A binder for this site has to cover hydrophobic side chains spread across a helix and neighbouring strands while accommodating the charged groups around them. The site belongs to a DUF4911 domain-containing protein from Photobacterium, and the binder is a three-helix minibinder of 70 residues. All structures and binding outcomes here are computed, and none is measured.

Target sequence: MIFSFEILIYDEKKRTADSIAISIICDVGRTGVVVKEKEDGMYASVAIEGESFIKSAFDIIDDINTVDGLTCVMVNSLDDN

Starting design, the first running best: MSEEEYRELERRMRRLAERLGVPASEFPDPKSLLEAFGRAVREVLERMNVSEERRRRMLRFVEELKRAVQ

Predicted starting complex, target first:
């Protein structure tokens, strides 16, 4: 099953959206990650194959949190894209 | 949910809580931990000036966690 997430990211290194996307793709090994700076924060969008919403959410939370200087603050479902 | 799946979910939840500044060891009960976690998430979202609408949607994850640990 494919779950689409929007992820609110805090970056203590204050990187650009493109730099954050590159770091996630390269360090975590996920493809299809899009990062955009919006008026109320830095957001990543990703589609993940998984068994459940909760497990898939934790998989991406854990991956984001491994990138030096990044913190995944929260995730949101994009089911109604 | 199997017992192994529940233990892994709890472990990941406690790790996430610690990252957000919640001293997970002070909340051995999963329900009390989730309440503290929800407060911490709300505080972080407010500090970052996340819109109220987006804050509501992002707290859905906390609600799903509460359902999963029953």
């Amino acid at each position: 099953m494919i779950f689409s997430f929007e992820i609110l990211i805090y970056d203590e290194k204050k990187r650009t959206a493109d730099s954050i996307a590159i770091s996630i793709i390269c360090d975590v090994g996920r493809t299809g990650v899009v990062v955009k700076e919006k008026e109320d924060g830095m957001y990543a969008s990703v589609a993940i194959e998984g068994e459940s919403f909760i497990k898939s959410a934790f998989d991406i939370i854990d991956d984001i949190n491994t990138v030096d200087g990044l913190t995944c603050v929260m995730v949101n479902s994009l089911d109604d894209n | 949910m199997s017992e192994e799946e529940y233990r892994e979910l709890e472990r990941r939840m406690r790790r996430l809580a610690e990252r957000l500044g919640v001293p997970a060891s002070e909340f051995p009960d999963p329900k009390s931990l989730l309440e503290a976690f929800g407060r911490a998430v709300r505080e972080v979202l407010e500090r970052m000036n996340v819109s109220e609408e987006r804050r509501r949607r992002m707290l859905r994850f906390v609600e799903e966690l509460k359902r999963a640990v029953q």

Problem 1. What follows from changing valine 50 to arginine, in the loop before the binder's third helix?

Solution. The variant is predicted to bind much more weakly and is dropped. Binder Val50 only grazes target Leu8, Asp40 and Tyr43. Arginine might seem a partner for that aspartate, but the variant has no reliable modelled placement. A long, charged side chain may fit poorly here, though the contacts cannot show why.

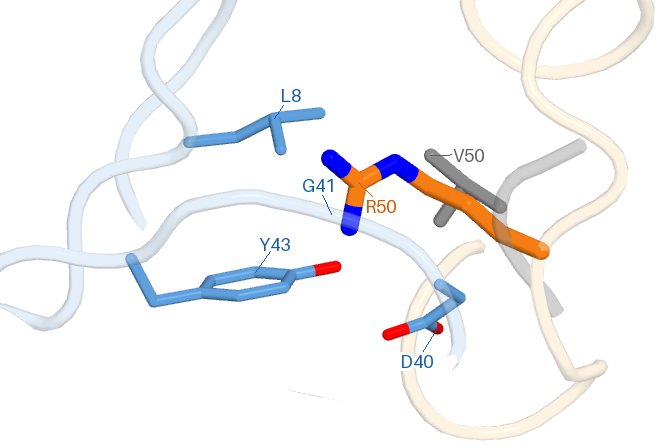
Valine 50 (gray) to arginine (orange), overlaid on the earlier pose, with target Leu8, Asp40 and Tyr43 in blue. Each close-up shows one of several predicted models, with close polar atoms joined by dashes; some don't hold up in repeat predictions, and the text doesn't count them.

Problem 2. How does the binder fare with valine 50 to alanine plus, in helix 3, arginine 54 to isoleucine and phenylalanine 61 to isoleucine?

Solution. These replacements are expected to hurt greatly, so the starting design stays. Binder Arg54 forms salt bridges with target Glu6 and Asp40, while binder Phe61 nestles among target residues including Phe58, Ile61 and Met74. Isoleucine supplies neither a charge nor a broad ring, and no convincing complex emerges. Any of the three replacements could be responsible.

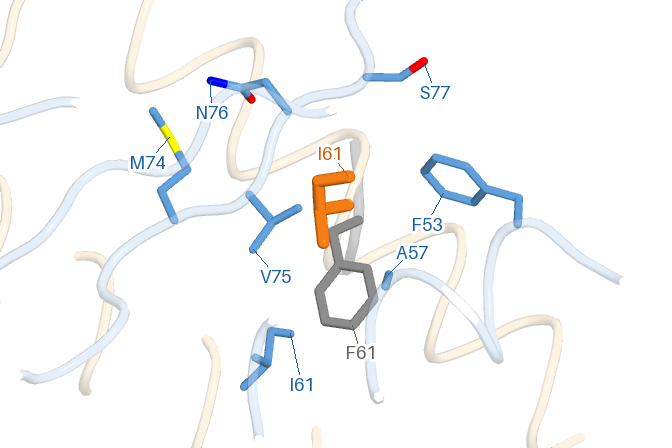
Phenylalanine 61 to isoleucine, with target Phe53, Ala57, Ile61 and Met74.

Problem 3. What does arginine 57 to glutamate do in helix 3?

Solution. It is predicted to be harmless but brings no gain, and is not kept. Binder Arg57 rests against target Asn76, whereas the glutamate lies near the like charge of target Glu6. Tolerance of this reversal suggests that the arginine contributes little.

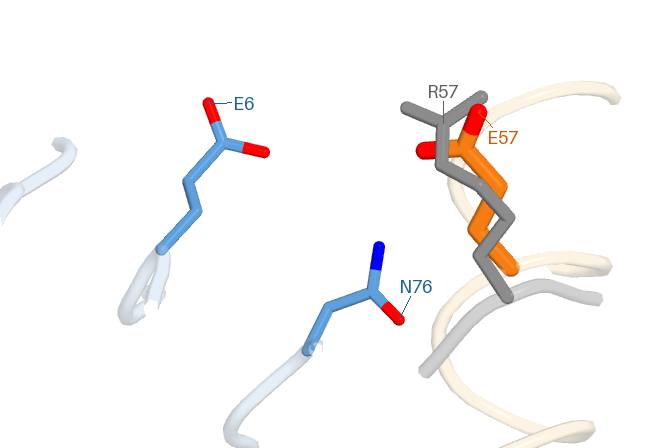
Arginine 57 to glutamate, with target Glu6 and Asn76.

Problem 4. What happens when methionine 13 to isoleucine, in helix 1, joins arginine 54 to lysine and arginine 57 to glutamine?

Solution. The variant is predicted to bind much more tightly and becomes the running best. Binder Ile13 packs against target Phe58, which methionine only brushes. Binder Lys54 keeps the salt bridge to target Glu6 but not Asp40, and binder Gln57 scarcely reaches target Asn76. Elsewhere, binder Phe37 gains target Met74, while binder Phe61 and Glu64 leave target Ile54. Better hydrophobic cover from the branched isoleucine is a plausible cause, but it is not isolated.

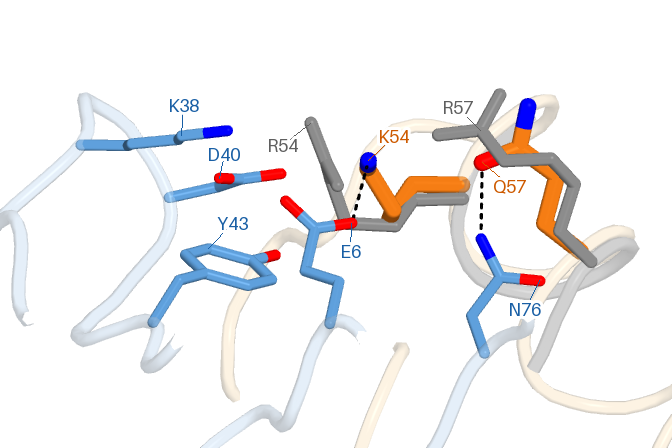
Arginine 54 to lysine and arginine 57 to glutamine, with target Glu6, Asp40 and Asn76.

Problem 5. What is the effect of methionine 58 to isoleucine, in helix 3?

Solution. It is predicted to weaken binding sharply and is discarded. Binder Met58 reaches target Tyr43, Met74, Val75 and Asn76, of which isoleucine retains only Met74 and Asn76. New contacts elsewhere do not compensate. Both side chains are hydrophobic, so methionine's length and flexibility probably matter on these strands.

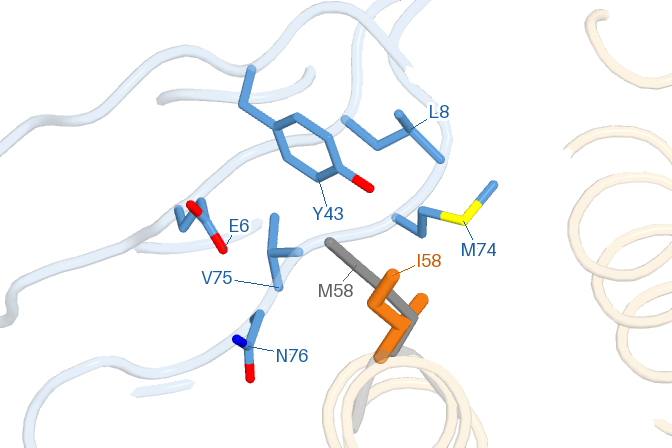
Methionine 58 to isoleucine, with target Tyr43, Met74, Val75 and Asn76.

Problem 6. What comes of methionine 48 to leucine, in helix 2, with glutamine 57 to tyrosine and methionine 58 to glutamine?

Solution. The set is predicted to be very harmful, and the running best stands. Binder Met48 lies against target Leu8 and Val73, whereas leucine merely skims target Leu8 and Asp40. Binder Tyr57 packs against target Asn76 and binder Gln58 hydrogen-bonds to it, but position 58 loses target Tyr43 and Val75. Reduced hydrophobic cover of the strands may outweigh those gains.

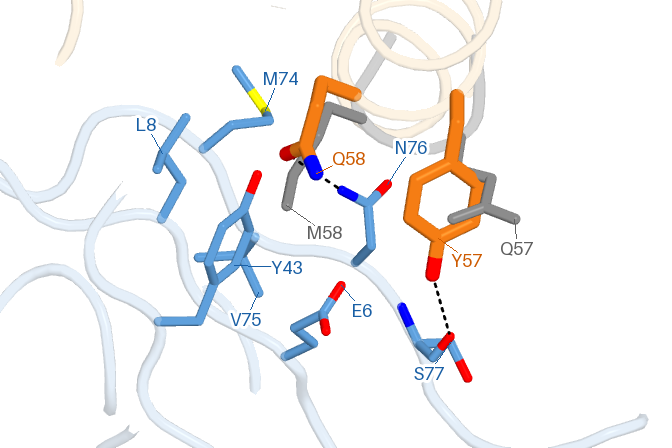
Methionine 58 to glutamine and glutamine 57 to tyrosine, with target Tyr43, Met74 and Asn76.

Problem 7. How does helix 3 respond to lysine 54 to methionine, glutamine 57 to leucine and valine 62 to leucine?

Solution. The combination is predicted to diminish binding greatly and is not adopted. Binder Met54 still meets target Tyr43 but cannot form lysine's salt bridge with target Glu6. Binder Leu57 settles against target Asn76, while binder Leu62 loses valine's faint contact with target Met74. The missing charge is one suspect, though binder Phe37 and Met58 also lose some packing.

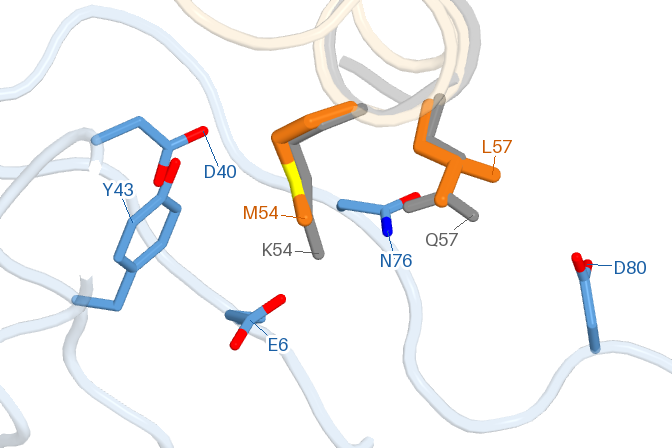
Lysine 54 to methionine and glutamine 57 to leucine, with target Glu6, Tyr43 and Asn76.

Problem 8. What results from leucine 9 to aspartate and arginine 12 to histidine, in helix 1, with glutamate 64 to alanine, in helix 3?

Solution. The variant is predicted to bind far more weakly and is set aside, with no dependable pose. In the running best, binder Leu9 and Arg12 cover target Phe58, the arginine pairs with target Asp59 and Asp62, and binder Glu64 touches target Phe53. Adding an acid beside a hydrophobic ring while removing the aspartates' positive partner is probably costly.

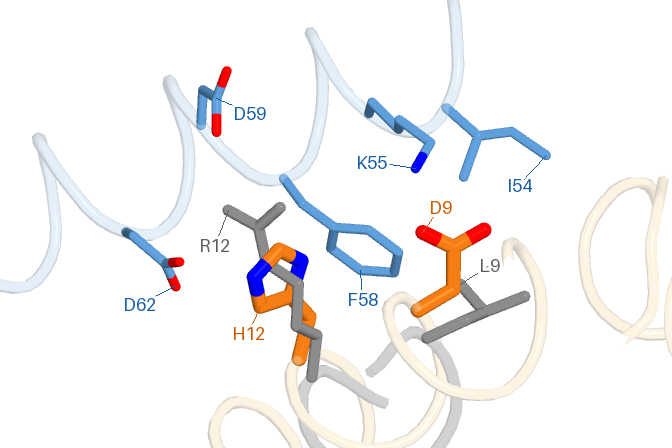
Arginine 12 to histidine and leucine 9 to aspartate, with target Phe58, Asp59 and Asp62.

Problem 9. What about leucine 20 to asparagine, in helix 1, with the loop replacements serine 25 to alanine and asparagine 49 to glycine?

Solution. Together they are expected to help, and this variant becomes the running best. Binder Asn20 gives up leucine's light contact with target Thr71, Cys72 and Val73. Binder position 25 still has no lasting target contact, and position 49 still grazes target Asp40. Other contacts are lost too, so the interface does not explain the gain. Glycine may ease the loop's turn.

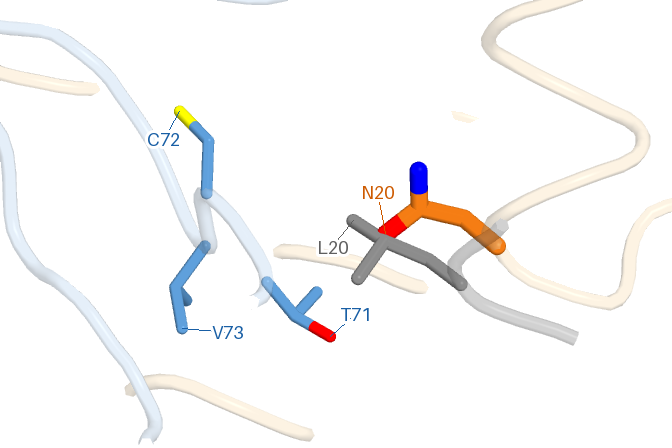
Leucine 20 to asparagine, with target Thr71, Cys72 and Val73.

Problem 10. What does arginine 19 to lysine do in helix 1?

Solution. It is predicted to weaken binding, so arginine stays. Binder Arg19 both packs against and hydrogen-bonds to target Asn65. Lysine keeps the packing, adds target Thr71 and bonds to the backbone of target Leu70 instead, while binder Met48 loses target Val73. Positive charge alone seems insufficient, but this exchange of contacts gives no clear cause.

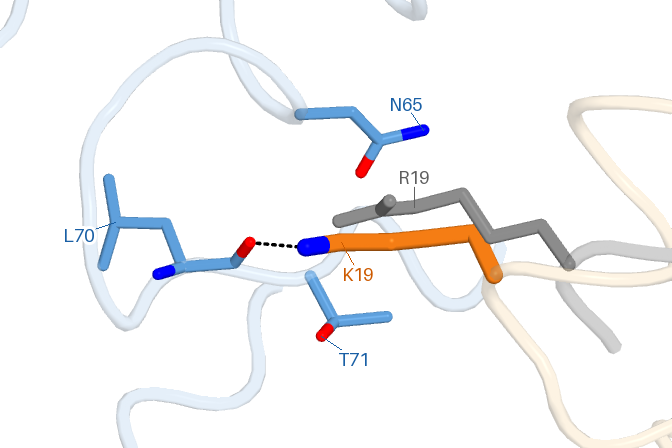
Arginine 19 to lysine, with target Asn65, Leu70 and Thr71.

Problem 11. How do arginine 12 to valine, valine 50 to isoleucine and glutamate 64 to lysine fare together?

Solution. They are expected to hurt severely and are dropped, leaving no trustworthy pose to inspect. Valine cannot reproduce binder Arg12's salt bridges to target Asp59 and Asp62, or its hydrogen bond to the backbone of target Phe58. That loss is a likely contributor, although the added bulk near target Leu8 and the charge reversal beside target Phe53 may also matter.

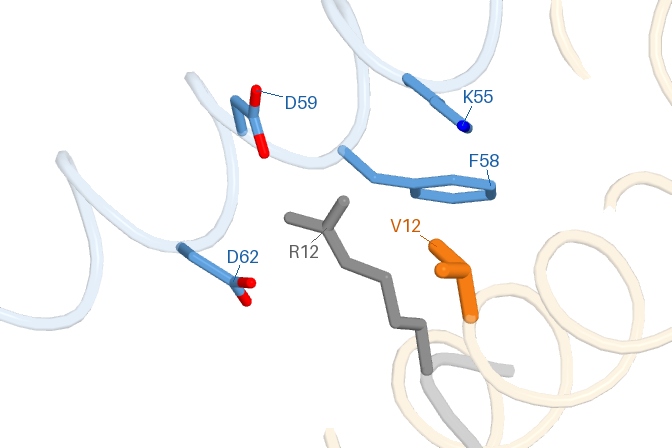
Arginine 12 to valine, with target Phe58, Asp59 and Asp62.

Problem 12. What follows from phenylalanine 37 to leucine, in helix 2?

Solution. This replacement is predicted to boost binding and enters the running best. Binder Phe37 leans on target Met74, whereas leucine has no lasting target contact. However, binder Met58 now also reaches target Glu6, Tyr43 and Val75. The benefit appears indirect: a smaller side chain may let the methionine sit more fully against the strands.

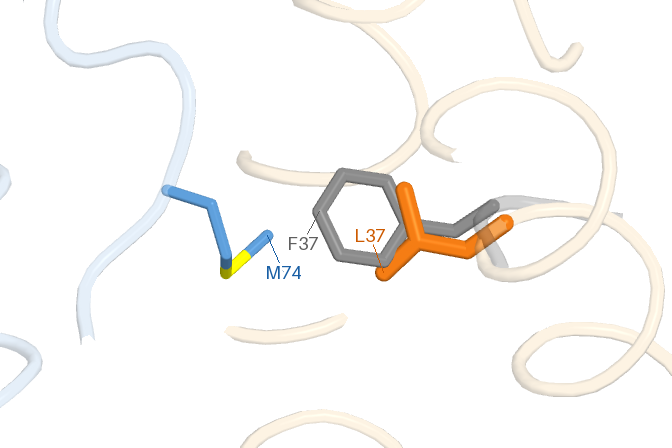
Phenylalanine 37 to leucine, with target Met74.

Problem 13. What happens when arginine 19 to lysine accompanies serine 32 to aspartate and valine 44 to methionine, both in helix 2?

Solution. The variant is predicted to bind more weakly and is not kept. Binder Lys19 adds contact with target Thr71, and binder position 32 remains off the interface. Binder Met44 packs against target Val73, which valine only brushes, but binder Met48 loses that same partner. Since Lys19 is unfavorable by itself in the earlier binder, it may contribute here too.

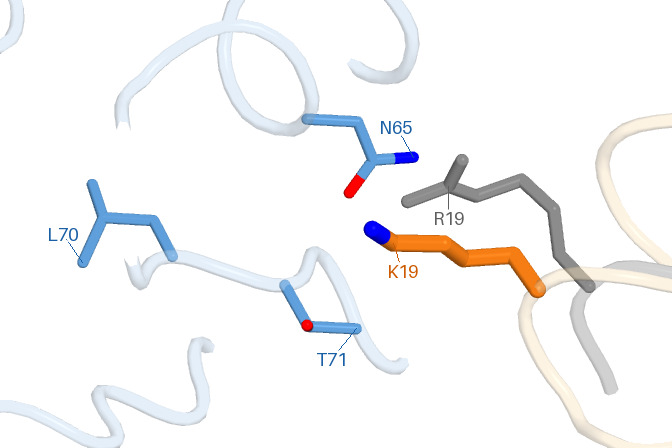
Arginine 19 to lysine, with target Asn65, Leu70 and Thr71.

Problem 14. What is the effect of isoleucine 13 to methionine, valine 50 to isoleucine and glutamine 57 to lysine?

Solution. The set is predicted to be harmful, leaving the running best unchanged. Binder Met13 still covers target Phe58, binder Ile50 adds target Leu8, and binder Lys57, like glutamine, hardly meets target Asn76. Meanwhile, binder Lys54 switches its salt bridge from target Glu6 to Asp40, and binder Met58 loses target Glu6 and Val75. Those shifts may explain the decline, but cannot be assigned to one replacement.

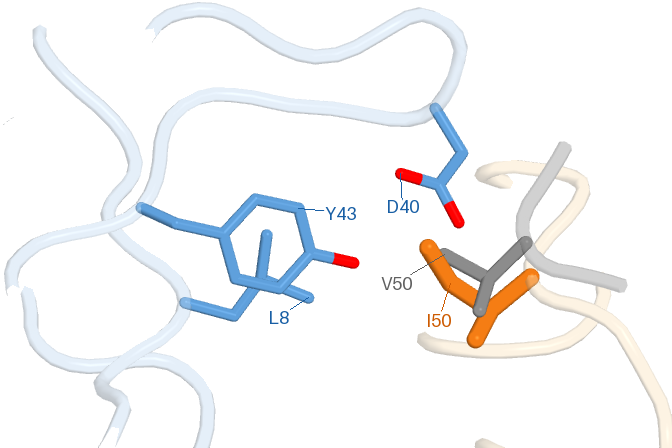
Valine 50 to isoleucine, with target Leu8, Asp40 and Tyr43.

Problem 15. What comes of one replacement in each helix: arginine 19 to serine, valine 41 to leucine and arginine 60 to asparagine?

Solution. They are predicted to diminish binding substantially and are discarded. The short binder Ser19 scarcely reaches target Asn65, binder Leu41 loses valine's packing against target Met74, and binder Asn60 lacks arginine's hydrogen bond to target Asn76. Binder Gln57 takes over that bond, but binder Met58 loses target Glu6 and Val75. Several losses probably add up.

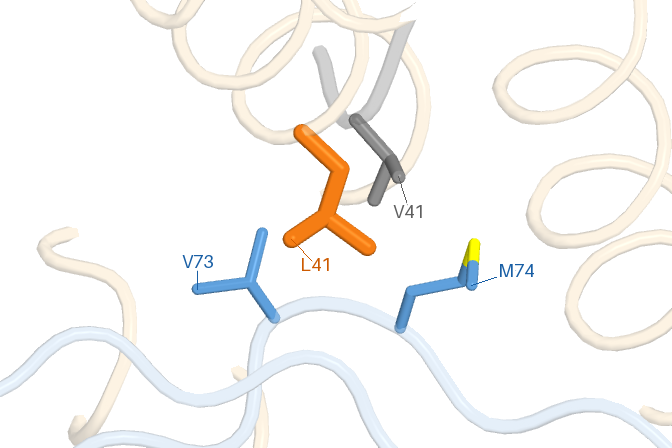
Valine 41 to leucine, with target Val73 and Met74.

Problem 16. How does the binder respond to leucine 9 to tyrosine, isoleucine 13 to valine and phenylalanine 61 to arginine?

Solution. It is predicted to bind much more weakly, so none of these is retained. No reliable complex is modelled. Binder Phe61 ordinarily sits among target Phe53, Ala57, Phe58, Ile61, Met74 and Val75, where burying arginine's charge would likely be expensive. The other replacements reshape the surface facing target Phe58 and may share responsibility.

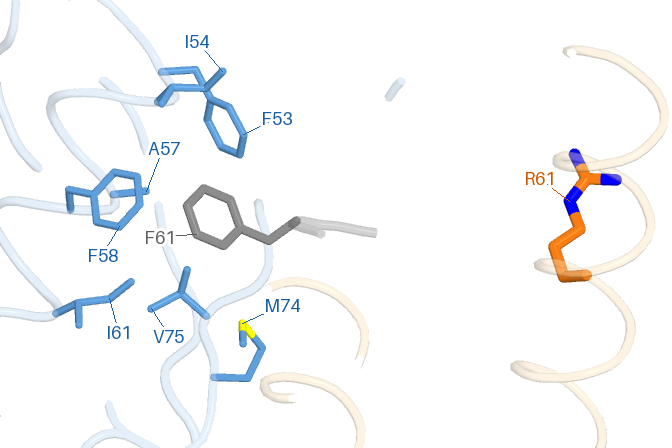
Phenylalanine 61 to arginine, overlaid on the earlier pose, with target Phe53, Phe58, Ile61 and Met74.

Problem 17. What results from lysine 54 to glutamate, methionine 58 to glutamine and phenylalanine 61 to alanine?

Solution. These helix 3 replacements are expected to hurt greatly and are dropped. The variant cannot be placed with confidence, so any explanation rests on the old contacts. Binder Glu54 would face the like charge of target Glu6, binder Gln58 would bring a polar amide to the strands, and binder Ala61 would leave the ring's hydrophobic pocket mostly empty.

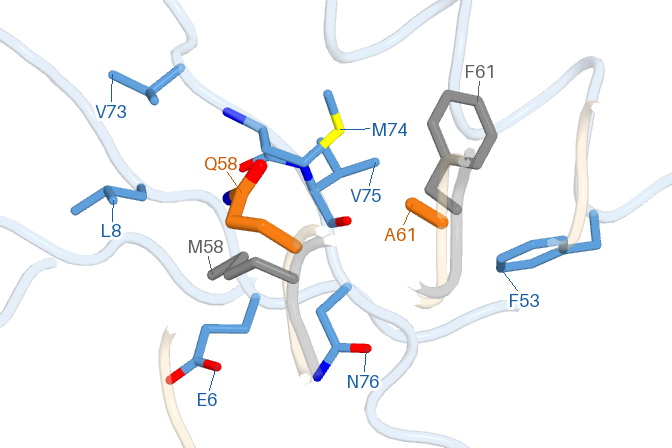
Methionine 58 to glutamine and phenylalanine 61 to alanine, overlaid on the earlier pose, with target Leu8, Phe53, Met74 and Val75.

The overall best is the variant from Problem 12, predicted to bind much more tightly than the start through a confidently modelled interface. It carries methionine 13 to isoleucine, leucine 20 to asparagine, serine 25 to alanine, phenylalanine 37 to leucine, asparagine 49 to glycine, arginine 54 to lysine and arginine 57 to glutamine.

Final design: MSEEEYRELERRIRRLAERNGVPAAEFPDPKSLLEALGRAVREVLERMGVSEEKRRQMLRFVEELKRAVQ

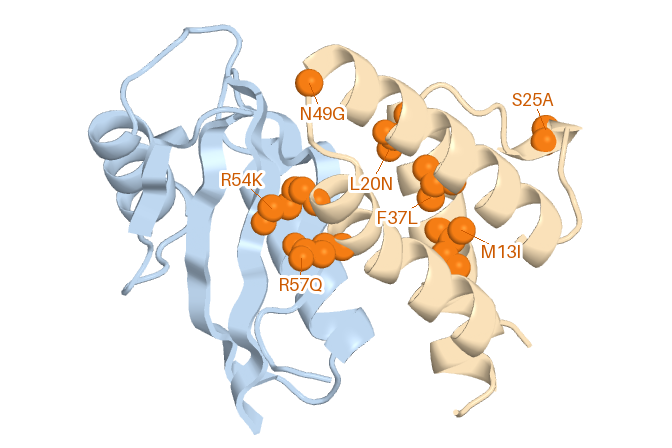
The final complex, with the target pale blue, the binder pale orange and side chains that differ from the start as orange spheres.

The predictions favor a hydrophobic centre built on binder Phe61, between the target's helix and strands, and binder Met58, stretched across the strands. The case for a long, flexible, nonpolar side chain at 58 includes a single replacement, whereas the case for a ring at 61 rests on contacts and combined replacements. Binder Leu9, Ile13, Leu16 and Leu65 surround target Phe58, while binder Val41 and Met48 extend the cover over the strands.

At the rim, they favor binder Arg12 facing target Asp59 and Asp62, a positive residue at binder position 54 facing target Glu6, and arginine over lysine at binder position 19. Within the binder, they prefer leucine to phenylalanine at 37 and tolerate a charge reversal at 57. They disfavor arginine at 50 and isoleucine at 58, as well as combinations that put charge into the hydrophobic centre or remove the rim's salt bridges.